# Editing a minibinder against a bacterial HEAT repeat protein

We began with a helical minibinder of 63 residues that laid its second and third helices against a bacterial HEAT repeat domain-containing protein.

The starting binder: MVEFFISILRSMYRKARRRGNKNTPEILELIRIFIKIASKLDDPDDIYKLFMRVVRLIKILSN

The target: MPSTDPTLKQALLDCDPTSAADLSDVYKQFSGNKHFTHQLVTWLADKSLQRGASWLLKKHLEADTSIPLREVNRLYDVLPQLEHWETKLHVLQCLPMLSISSEQKKTVEAFLRTCLVAPNKFVRAWAYSGFYTLATQHAEYQKTVEQYLEMALRDEAPSVKARIRQILKTAKPFEKQ

In silico complex, binder last:
């Protein structure tokens, strides 16, 4: 019997990326590793690994663990390579916990626009949240995002409307320009 | 059907471009996104819903 310890990559390859229980076990085993975040961001570019890697990254950020700005920028650079709706959803849910630099705002905006028209309603719902996050950090988006939210309250699926109502209920109005 | 929708979106893009709209790169990107997603959809109703989502966004970007 081989005596080698499993690696994080092998654990992700072996687990069911749709199983929260499997992914929680991987997180427990590997989240203390020195290169954990770096490896997860690297694997967002990989179609077979990105669902699990994005789930683990979201879990890590929700545990109030910050990630280095270099890794945040690498995350934004990989956005065009996200293929699965689950990966897109997990990354959209990370955005409120991340800063968006002026150098990366256009890249994030393009990703969000793709997600606003996605067939999956959960991706669309969190894309609206993502645009709200972008507008709180970059005021030039505020008027457009208000128009997007008004449009969505008229025209979107009920679950998307519910998400937007929650954003509006708990958010402060954008400051006047 | 998809070709007809694309022709409408391109007409909206050309109108925005002639008017000097600053968001024309974003409008063009939405057309590319429409083409990519529509190519993966089989149900005409899903394609129409995608088209309408794209039209609504282009109208906002064009004002």
């Amino acid at each position: 019997m081989p005596s080698t310890d499993p690696t994080l990559k092998q654990a992700l390859l072996d687990c069911d990326p749709t199983s929260a229980a499997d992914l929680s076990d991987v997180y427990k085993q590997f989240s203390g590793n020195k290169h954990f975040t770096h490896q997860l961001v690297t694997w967002l570019a990989d179609k077979s690994l990105q669902r699990g890697a994005s789930w683990l990254l979201k879990k890590h950020l929700e545990a109030d663990t910050s990630i280095p700005l270099r890794e945040v920028n690498r995350l934004y650079d990989v956005l065009p390579q996200l293929e699965h709706w689950e990966t897109k959803l997990h990354v959209l849910q990370c955005l409120p916990m991340l800063s968006i630099s002026s150098e990366q705002k256009k890249t994030v905006e393009a990703f969000l626009r793709t997600c606003l028209v996605a067939p999956n309603k959960f991706v669309r719902a969190w894309a609206y949240s993502g645009f709200y996050t972008l507008a709180t950090q970059h005021a030039e988006y505020q008027k457009t995002v208000e128009q997007y939210l008004e449009m969505a309250l008229r025209d979107e699926a009920p679950s998307v409307k519910a998400r937007i109502r929650q954003i509006l209920k708990t958010a402060k109005p954008f400051e006047k320009q | 059907m998809v070709e007809f929708f694309i022709s409408i979106l391109r007409s909206m893009y050309r109108k925005a471009r002639r008017r000097g709209n600053k968001n024309t790169p974003e409008i063009l990107e939405l057309i590319r996104i429409f083409i990519k997603i529509a190519s993966k959809l089989d149900d005409p109703d899903d394609i129409y819903k995608l088209f309408m989502r794209v039209v609504r966004l282009i109208k906002i970007l064009s004002n």

All structures were computer models, and all effects on binding were predicted from them rather than measured.

Residues numbered above 100 belong to the target, and the others I mention belong to the binder. On helix 2, Glu26, Glu29 and Leu30 gathered around target Arg113, while Ile33 and Ile37 reached Thr114 and Pro119. On helix 3, Leu50, Arg53 and Val54 surrounded target Val117. Farther along, Arg56 formed a salt bridge with Asp155, and Leu57 and Ile60 rested on Tyr148 and Met151. Each mutant was built on, and compared with, the best design so far, which I will call the template.

## 1. R53M and R56L

Two arginines on helix 3 became hydrophobic. Arg53 had touched target Val117 and the like-charged Arg124, while Arg56 had lain on Met151 and paired with Asp155.

The edits greatly weakened predicted binding, and no reliable bound arrangement emerged. Losing the salt bridge may have outweighed any relief from repulsion, though neither edit was tested alone.

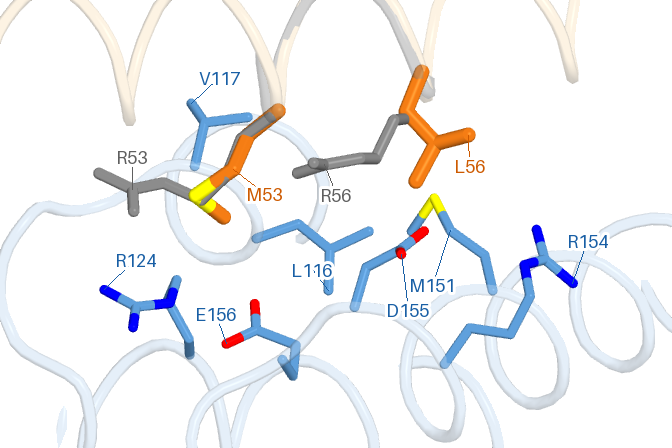
R53M and R56L laid onto the template's pose near target Val117, Arg124 and Asp155, with old side chains gray, new ones orange and target residues blue. In every panel, a dashed line is a polar contact in that particular model; a bond that most other predictions lack is treated as absent in the text.

## 2. L57V

Leu57, which touched target Leu116, Tyr148 and Met151, was shortened to valine.

Following L57V, the modelled complex was far more stable, and this mutant became the template. Val57 kept Tyr148 and Met151 but let go of Leu116. Perhaps the compact hydrophobic side chain allowed the helix to sit more comfortably.

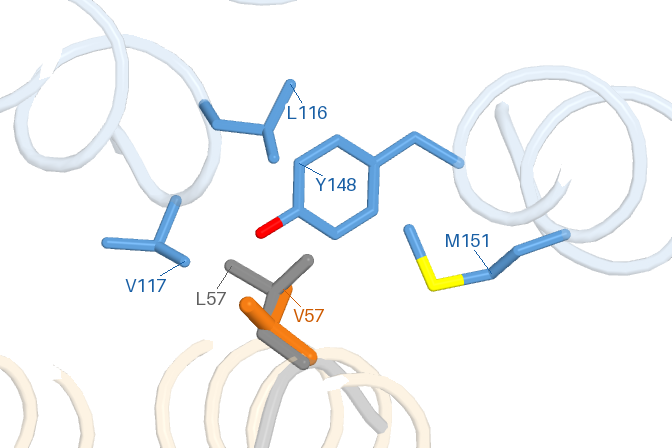
L57V beside target Leu116, Tyr148 and Met151.

## 3. R56H

Histidine replaced Arg56, the partner of target Met151 and Asp155.

Once R56H was introduced, the design became a much weaker binder in the prediction. His56 still touched both residues, but the salt bridge was gone, and Val57 traded Met151 for Arg113. A shorter, mostly neutral side chain probably could not replace arginine's charge pairing.

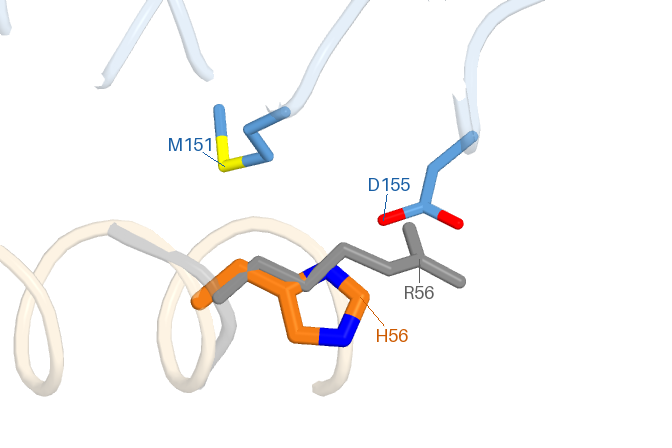
R56H beside target Met151 and Asp155.

## 4. L30M and L50Y

Leu30, against target Arg113, became methionine, and Leu50, against Val117, became tyrosine.

For this pair, computed binding was lower. Both contacts survived, and Met30 and Val57 now reached Val117, but Val57 lost Met151. Extra bulk around Val117 may have nudged helix 3 out of place.

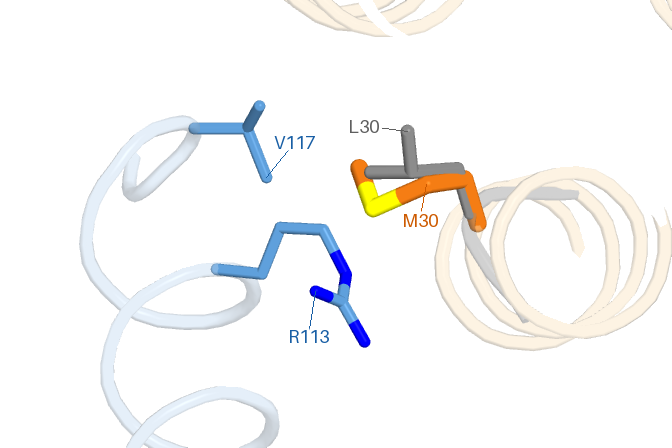
L30M beside target Arg113 and Val117.

## 5. I33F and I37D

On helix 2, Ile33 had rested on target Thr114 and Ile37 on Pro119. They became phenylalanine and aspartate.

These edits weakened predicted binding. Phe33 kept Thr114 and added Val117, whereas Asp37 found no lasting partner. A short, charged side chain is a poor match for proline's nonpolar ring, which plausibly contributed.

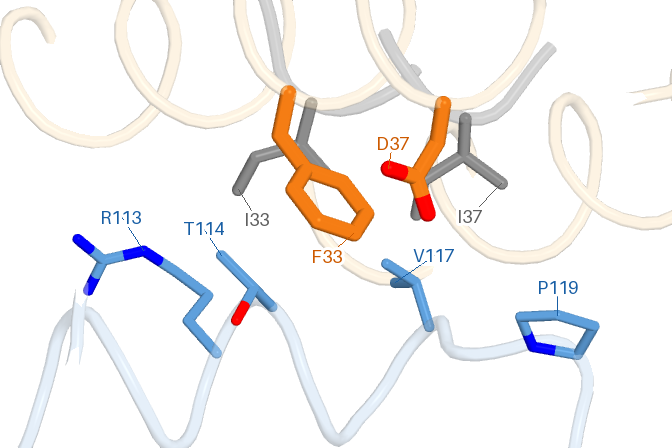
I33F and I37D near target Thr114, Val117 and Pro119.

## 6. P25D and I37K

Pro25, which had no regular contact with the target, became aspartate, while Ile37, on Pro119, became lysine.

Following these edits, the complex was predicted to be far less stable, and the binder could not be placed with confidence. Charge may again have been unwelcome beside Pro119, although removing a proline could also have altered helix 2.

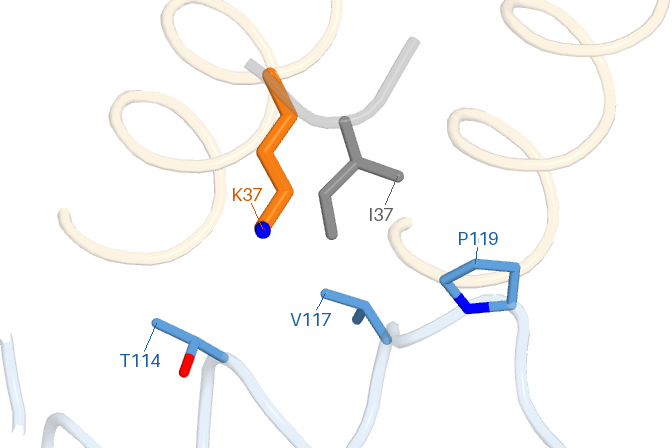
I37K near target Thr114, Val117 and Pro119.

## 7. E26I and V54E

Glu26, which touched target Arg113 and sat near the like-charged Glu109, became isoleucine. Val54, on Val117, became glutamate.

With both introduced, the design was expected to be a much weaker binder, and its position was uncertain. Burying a carboxylate against Val117 would be costly, and that could have masked any benefit at position 26.

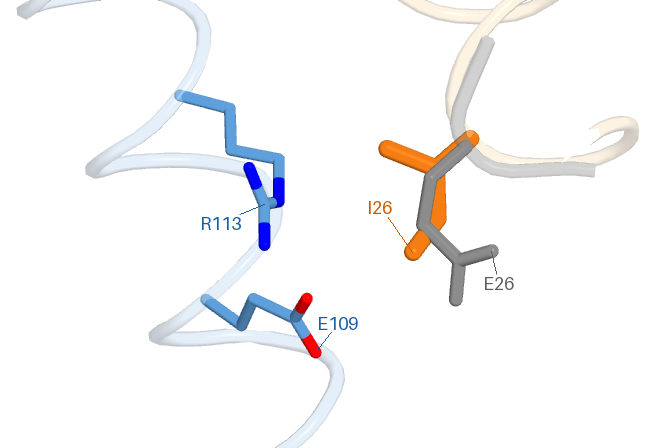
E26I near target Glu109 and Arg113.

## 8. R53Q

Glutamine replaced Arg53. In the template, this arginine lay against target Val117 and Arg124 and hydrogen-bonded to the backbone of Val117 and Ala118.

For R53Q, predicted binding was far lower, with no dependable pose. Arginine's reach and hydrogen-bond donors apparently mattered more than its repulsion from Arg124.

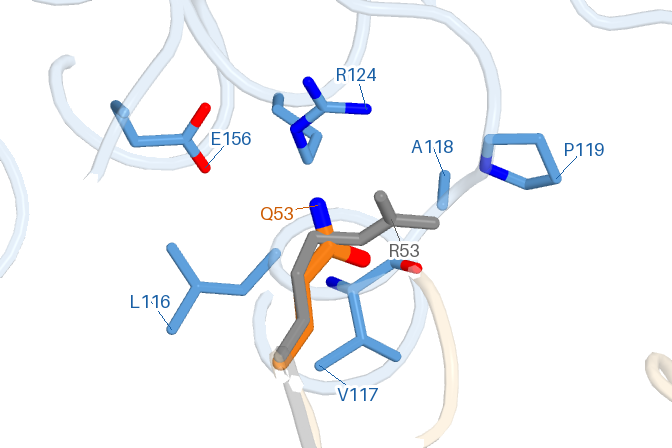
R53Q laid onto the template's pose near target Val117, Ala118 and Arg124.

## 9. E26R and L41N

Glu26, beside target Glu109 and Arg113, became arginine. Leu41, a loop residue that grazed Pro119, became asparagine.

The pair sharply weakened computed binding and left no trustworthy contacts to inspect. Arginine might have crowded Arg113, or the loop might have needed its leucine; this mutant could not separate the two.

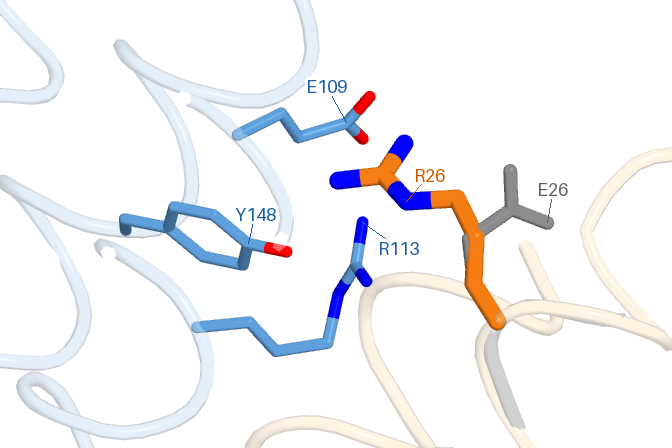
E26R laid onto the template's pose near target Glu109 and Arg113.

## 10. E29W and L61I

Tryptophan replaced Glu29, which formed a salt bridge with target Arg113. Isoleucine replaced Leu61, which brushed Thr144 and Tyr148.

Following these edits, the modelled complex was much less stable, and its geometry was unresolved. Exchanging a charge partner of Arg113 for a bulky ring was one likely cost.

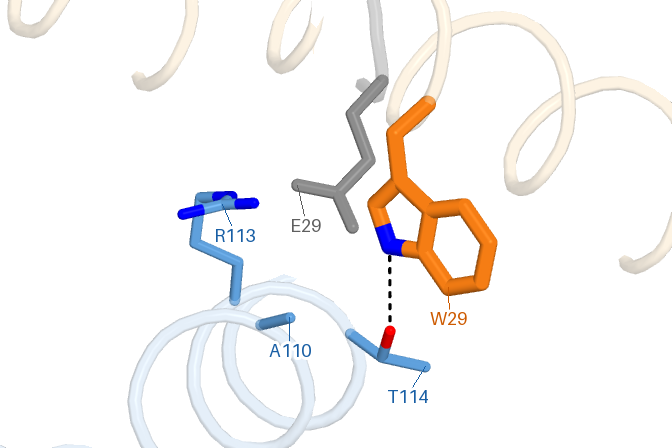
E29W near target Ala110, Arg113 and Thr114.

## 11. R10K and E26K

Two positions became lysine. Arg10, on helix 1, had no persistent target contact, while Glu26 leaned on Arg113 close to Glu109.

Once the lysines were introduced, the design became a tighter binder in the prediction, and both were carried forward. Lys26 formed a salt bridge with Glu109 and still touched the like-charged Arg113; Lys10 stayed out of the interface. Turning repulsion from Glu109 into attraction was the likeliest reason, although E26K was not isolated. The earlier arginine here differed in both shape and companion edit, so positive charge alone was no guarantee.

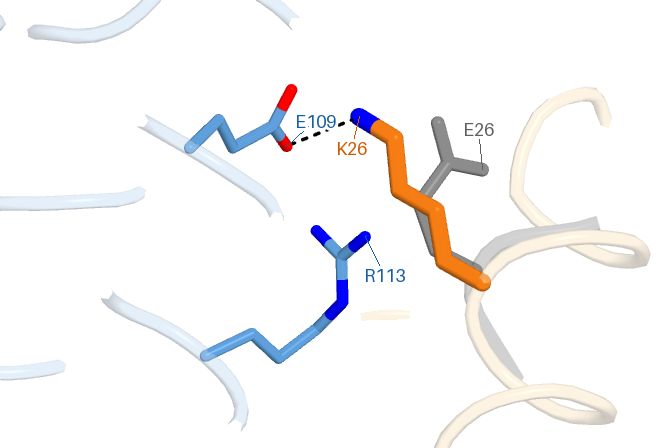
E26K beside target Glu109 and Arg113.

## 12. R56G and I60V

Arg56, on target Met151 and Asp155, became glycine. Ile60, on Gln147, Tyr148 and Met151, became valine.

For this mutant, predicted binding was lower. Gly56 lost the salt bridge and only skimmed Met151, and Val60 no longer reached that methionine. The smaller residues probably gave up useful packing along with the charge pair.

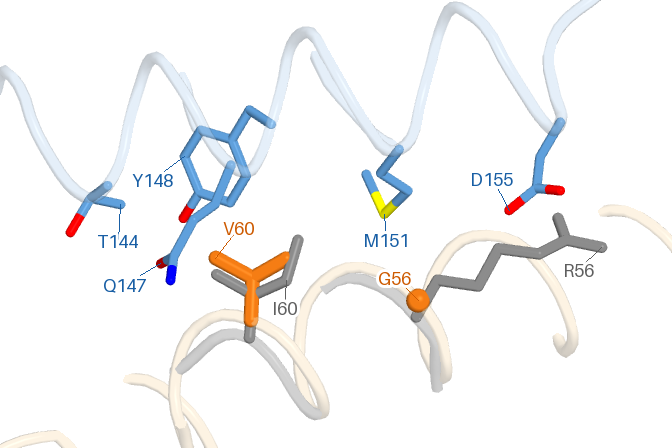
R56G and I60V near target Tyr148, Met151 and Asp155.

## 13. R53F and V57Y

Aromatic rings replaced Arg53, which touched target Arg124 and hydrogen-bonded to the Val117 backbone, and Val57, which rested on Tyr148.

The edits greatly weakened modelled binding, and no convincing placement was found. Phenylalanine could not supply that hydrogen bond, and tyrosine was probably too large where even leucine had trailed valine.

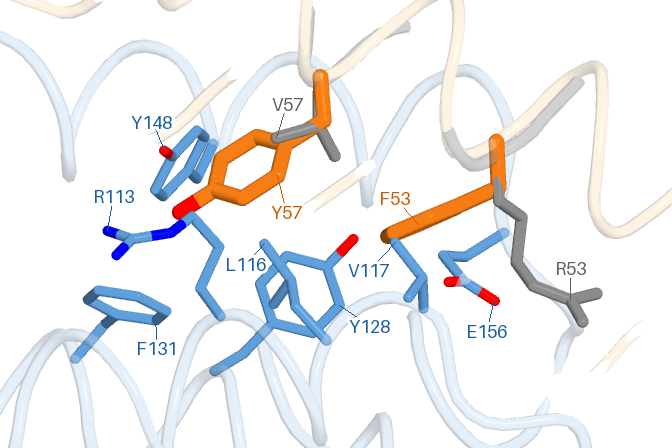
R53F and V57Y laid onto the template's pose near target Leu116, Val117 and Tyr148.

## 14. S7G

Ser7, on helix 1 and without a steady partner on the target, became glycine.

Following S7G, the complex was predicted to be about equally stable, and the template kept its serine. Gly7 did not engage the target either, which presumably explained the indifference.

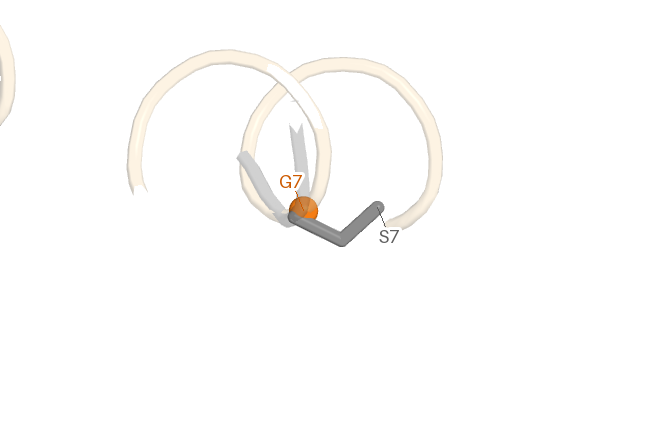
S7G, with no target residue near enough to be drawn.

## 15. K59R

Lys59, on helix 3, had no sustained contact with the target. It became arginine, preserving the charge.

Once K59R was introduced, the design became a far weaker binder by prediction, with no reliable pose. The contacts did not explain this result.

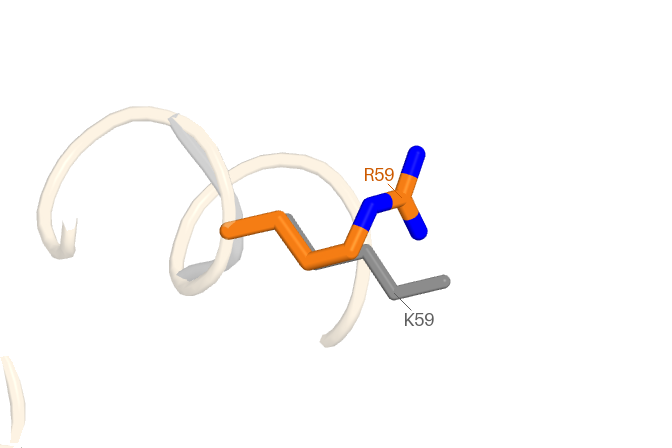
K59R laid onto the template's pose, with no target residue near enough to be drawn.

## 16. L30Q and L61F

Leu30, against target Arg113, became glutamine. Leu61, in light contact with Arg113 and Tyr148, became phenylalanine.

For these edits, computed binding was much lower. Phe61 nestled among Arg113, Leu116, Phe131, Thr144 and Tyr148, and Val57 gained neighbours too. However, Gln30 only grazed the target, Arg53 lost its backbone hydrogen bond, and Arg56 no longer packed against Asp155. The added packing seemingly came at the expense of more useful interactions.

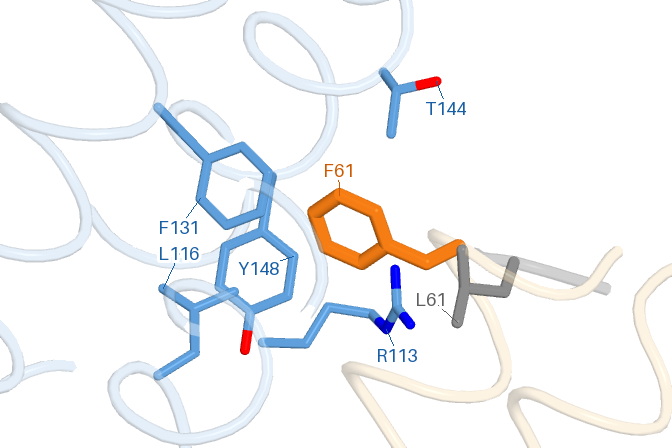
L61F among target Arg113, Leu116, Phe131, Thr144 and Tyr148.

## 17. E29D and L50A

Two side chains were shortened: Glu29, paired with target Arg113, became aspartate, and Leu50, on Val117, became alanine.

Together they improved predicted binding, and the mutant became the template. Asp29 kept the salt bridge, while Ala50 left the interface and Arg53 lost its hydrogen bond to Val117. Along helix 2, new packing joined Lys26 to Glu109, Ile33 to Arg113 and Ile37 to Val117. Either edit, or both, may have let that helix settle closer.

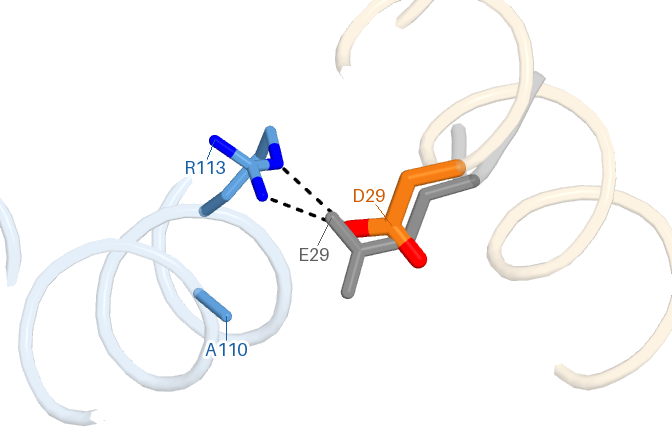
E29D beside target Ala110 and Arg113.

## 18. R56N and V57N

Asparagine replaced both Arg56, on target Met151 and Asp155, and Val57, on Tyr148 and Met151.

Following these edits, the modelled complex was far less stable. Asn57 hydrogen-bonded to Tyr148 but lost Met151, Asn56 lost Asp155, and the bridge from Asp29 to Arg113 also disappeared. The new hydrogen bond apparently could not repay the lost charge pairs and hydrophobic contact.

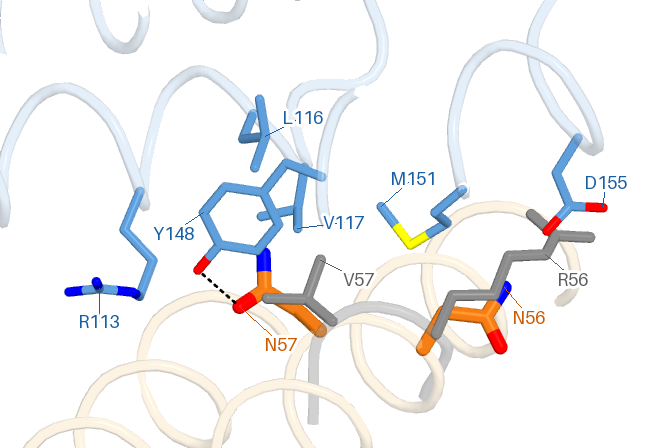
R56N and V57N near target Tyr148, Met151 and Asp155.

## 19. L41F and N63Q

Leu41, now resting on target Pro119, became phenylalanine. The terminal Asn63, just touching Gln147, became glutamine.

With these introduced, the predicted binding was neither appreciably tighter nor weaker, and the template stayed. Phe41 kept Pro119, and Gln63 hydrogen-bonded to Gln147. Such a bond at the rim probably gained little over bonding to water.

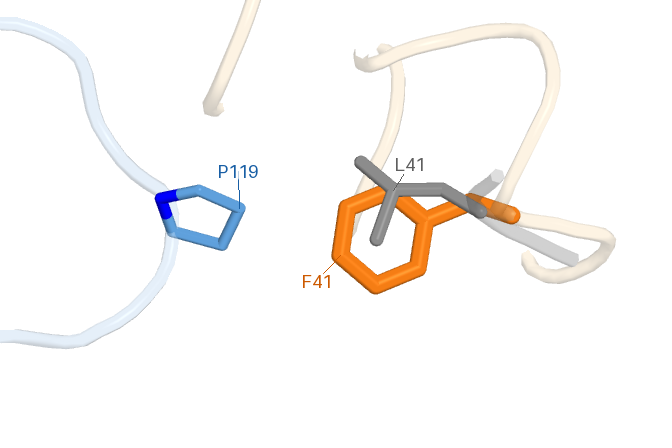
L41F beside target Pro119.

## What this target wants from a binder

The best design was mutant 17, which carried R10K, E26K, E29D, L50A and L57V and was predicted to bind far better than the start, with a confidently modelled interface.

Its sequence: MVEFFISILKSMYRKARRRGNKNTPKILDLIRIFIKIASKLDDPDDIYKAFMRVVRVIKILSN

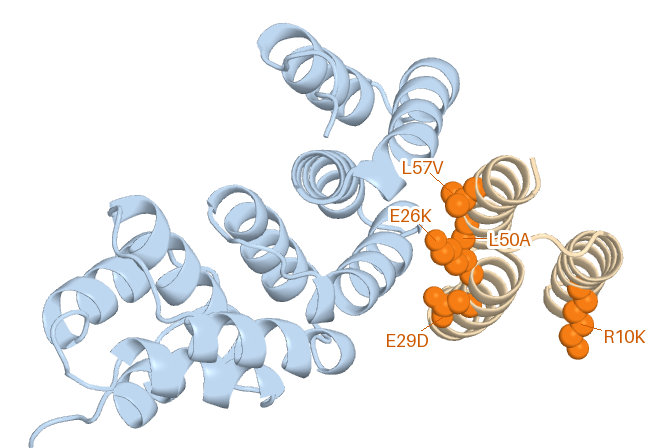
The final complex, with the target pale blue, the binder pale orange and side chains that differ from the start as orange spheres.

On helix 2, the predictions favored complementary charges, with lysine at 26 facing target Glu109 and an acid at 29 facing Arg113. Hydrophobic residues at 30, 33 and 37, joined by loop residue 41, covered the stretch from Arg113 to Pro119.

On helix 3, they favored arginine at 53 against Val117, arginine at 56 paired with Asp155, and a compact valine at 57 on Tyr148 and Met151. Single edits supported each of these. Val54 and Ile60 completed the hydrophobic face, and alanine sufficed at 50, though that evidence, like the evidence for helix 2, came from paired edits.

The predictions argued against replacing either arginine and, for unexplained reasons, against K59R. More tentatively, they disfavored charge at 37 or 54, polar residues at 30 or 57, and large rings at 29, 50, 57 or 61. Overall, they favored side chains that fitted the surface and preserved its salt bridges over ones that simply touched more of it.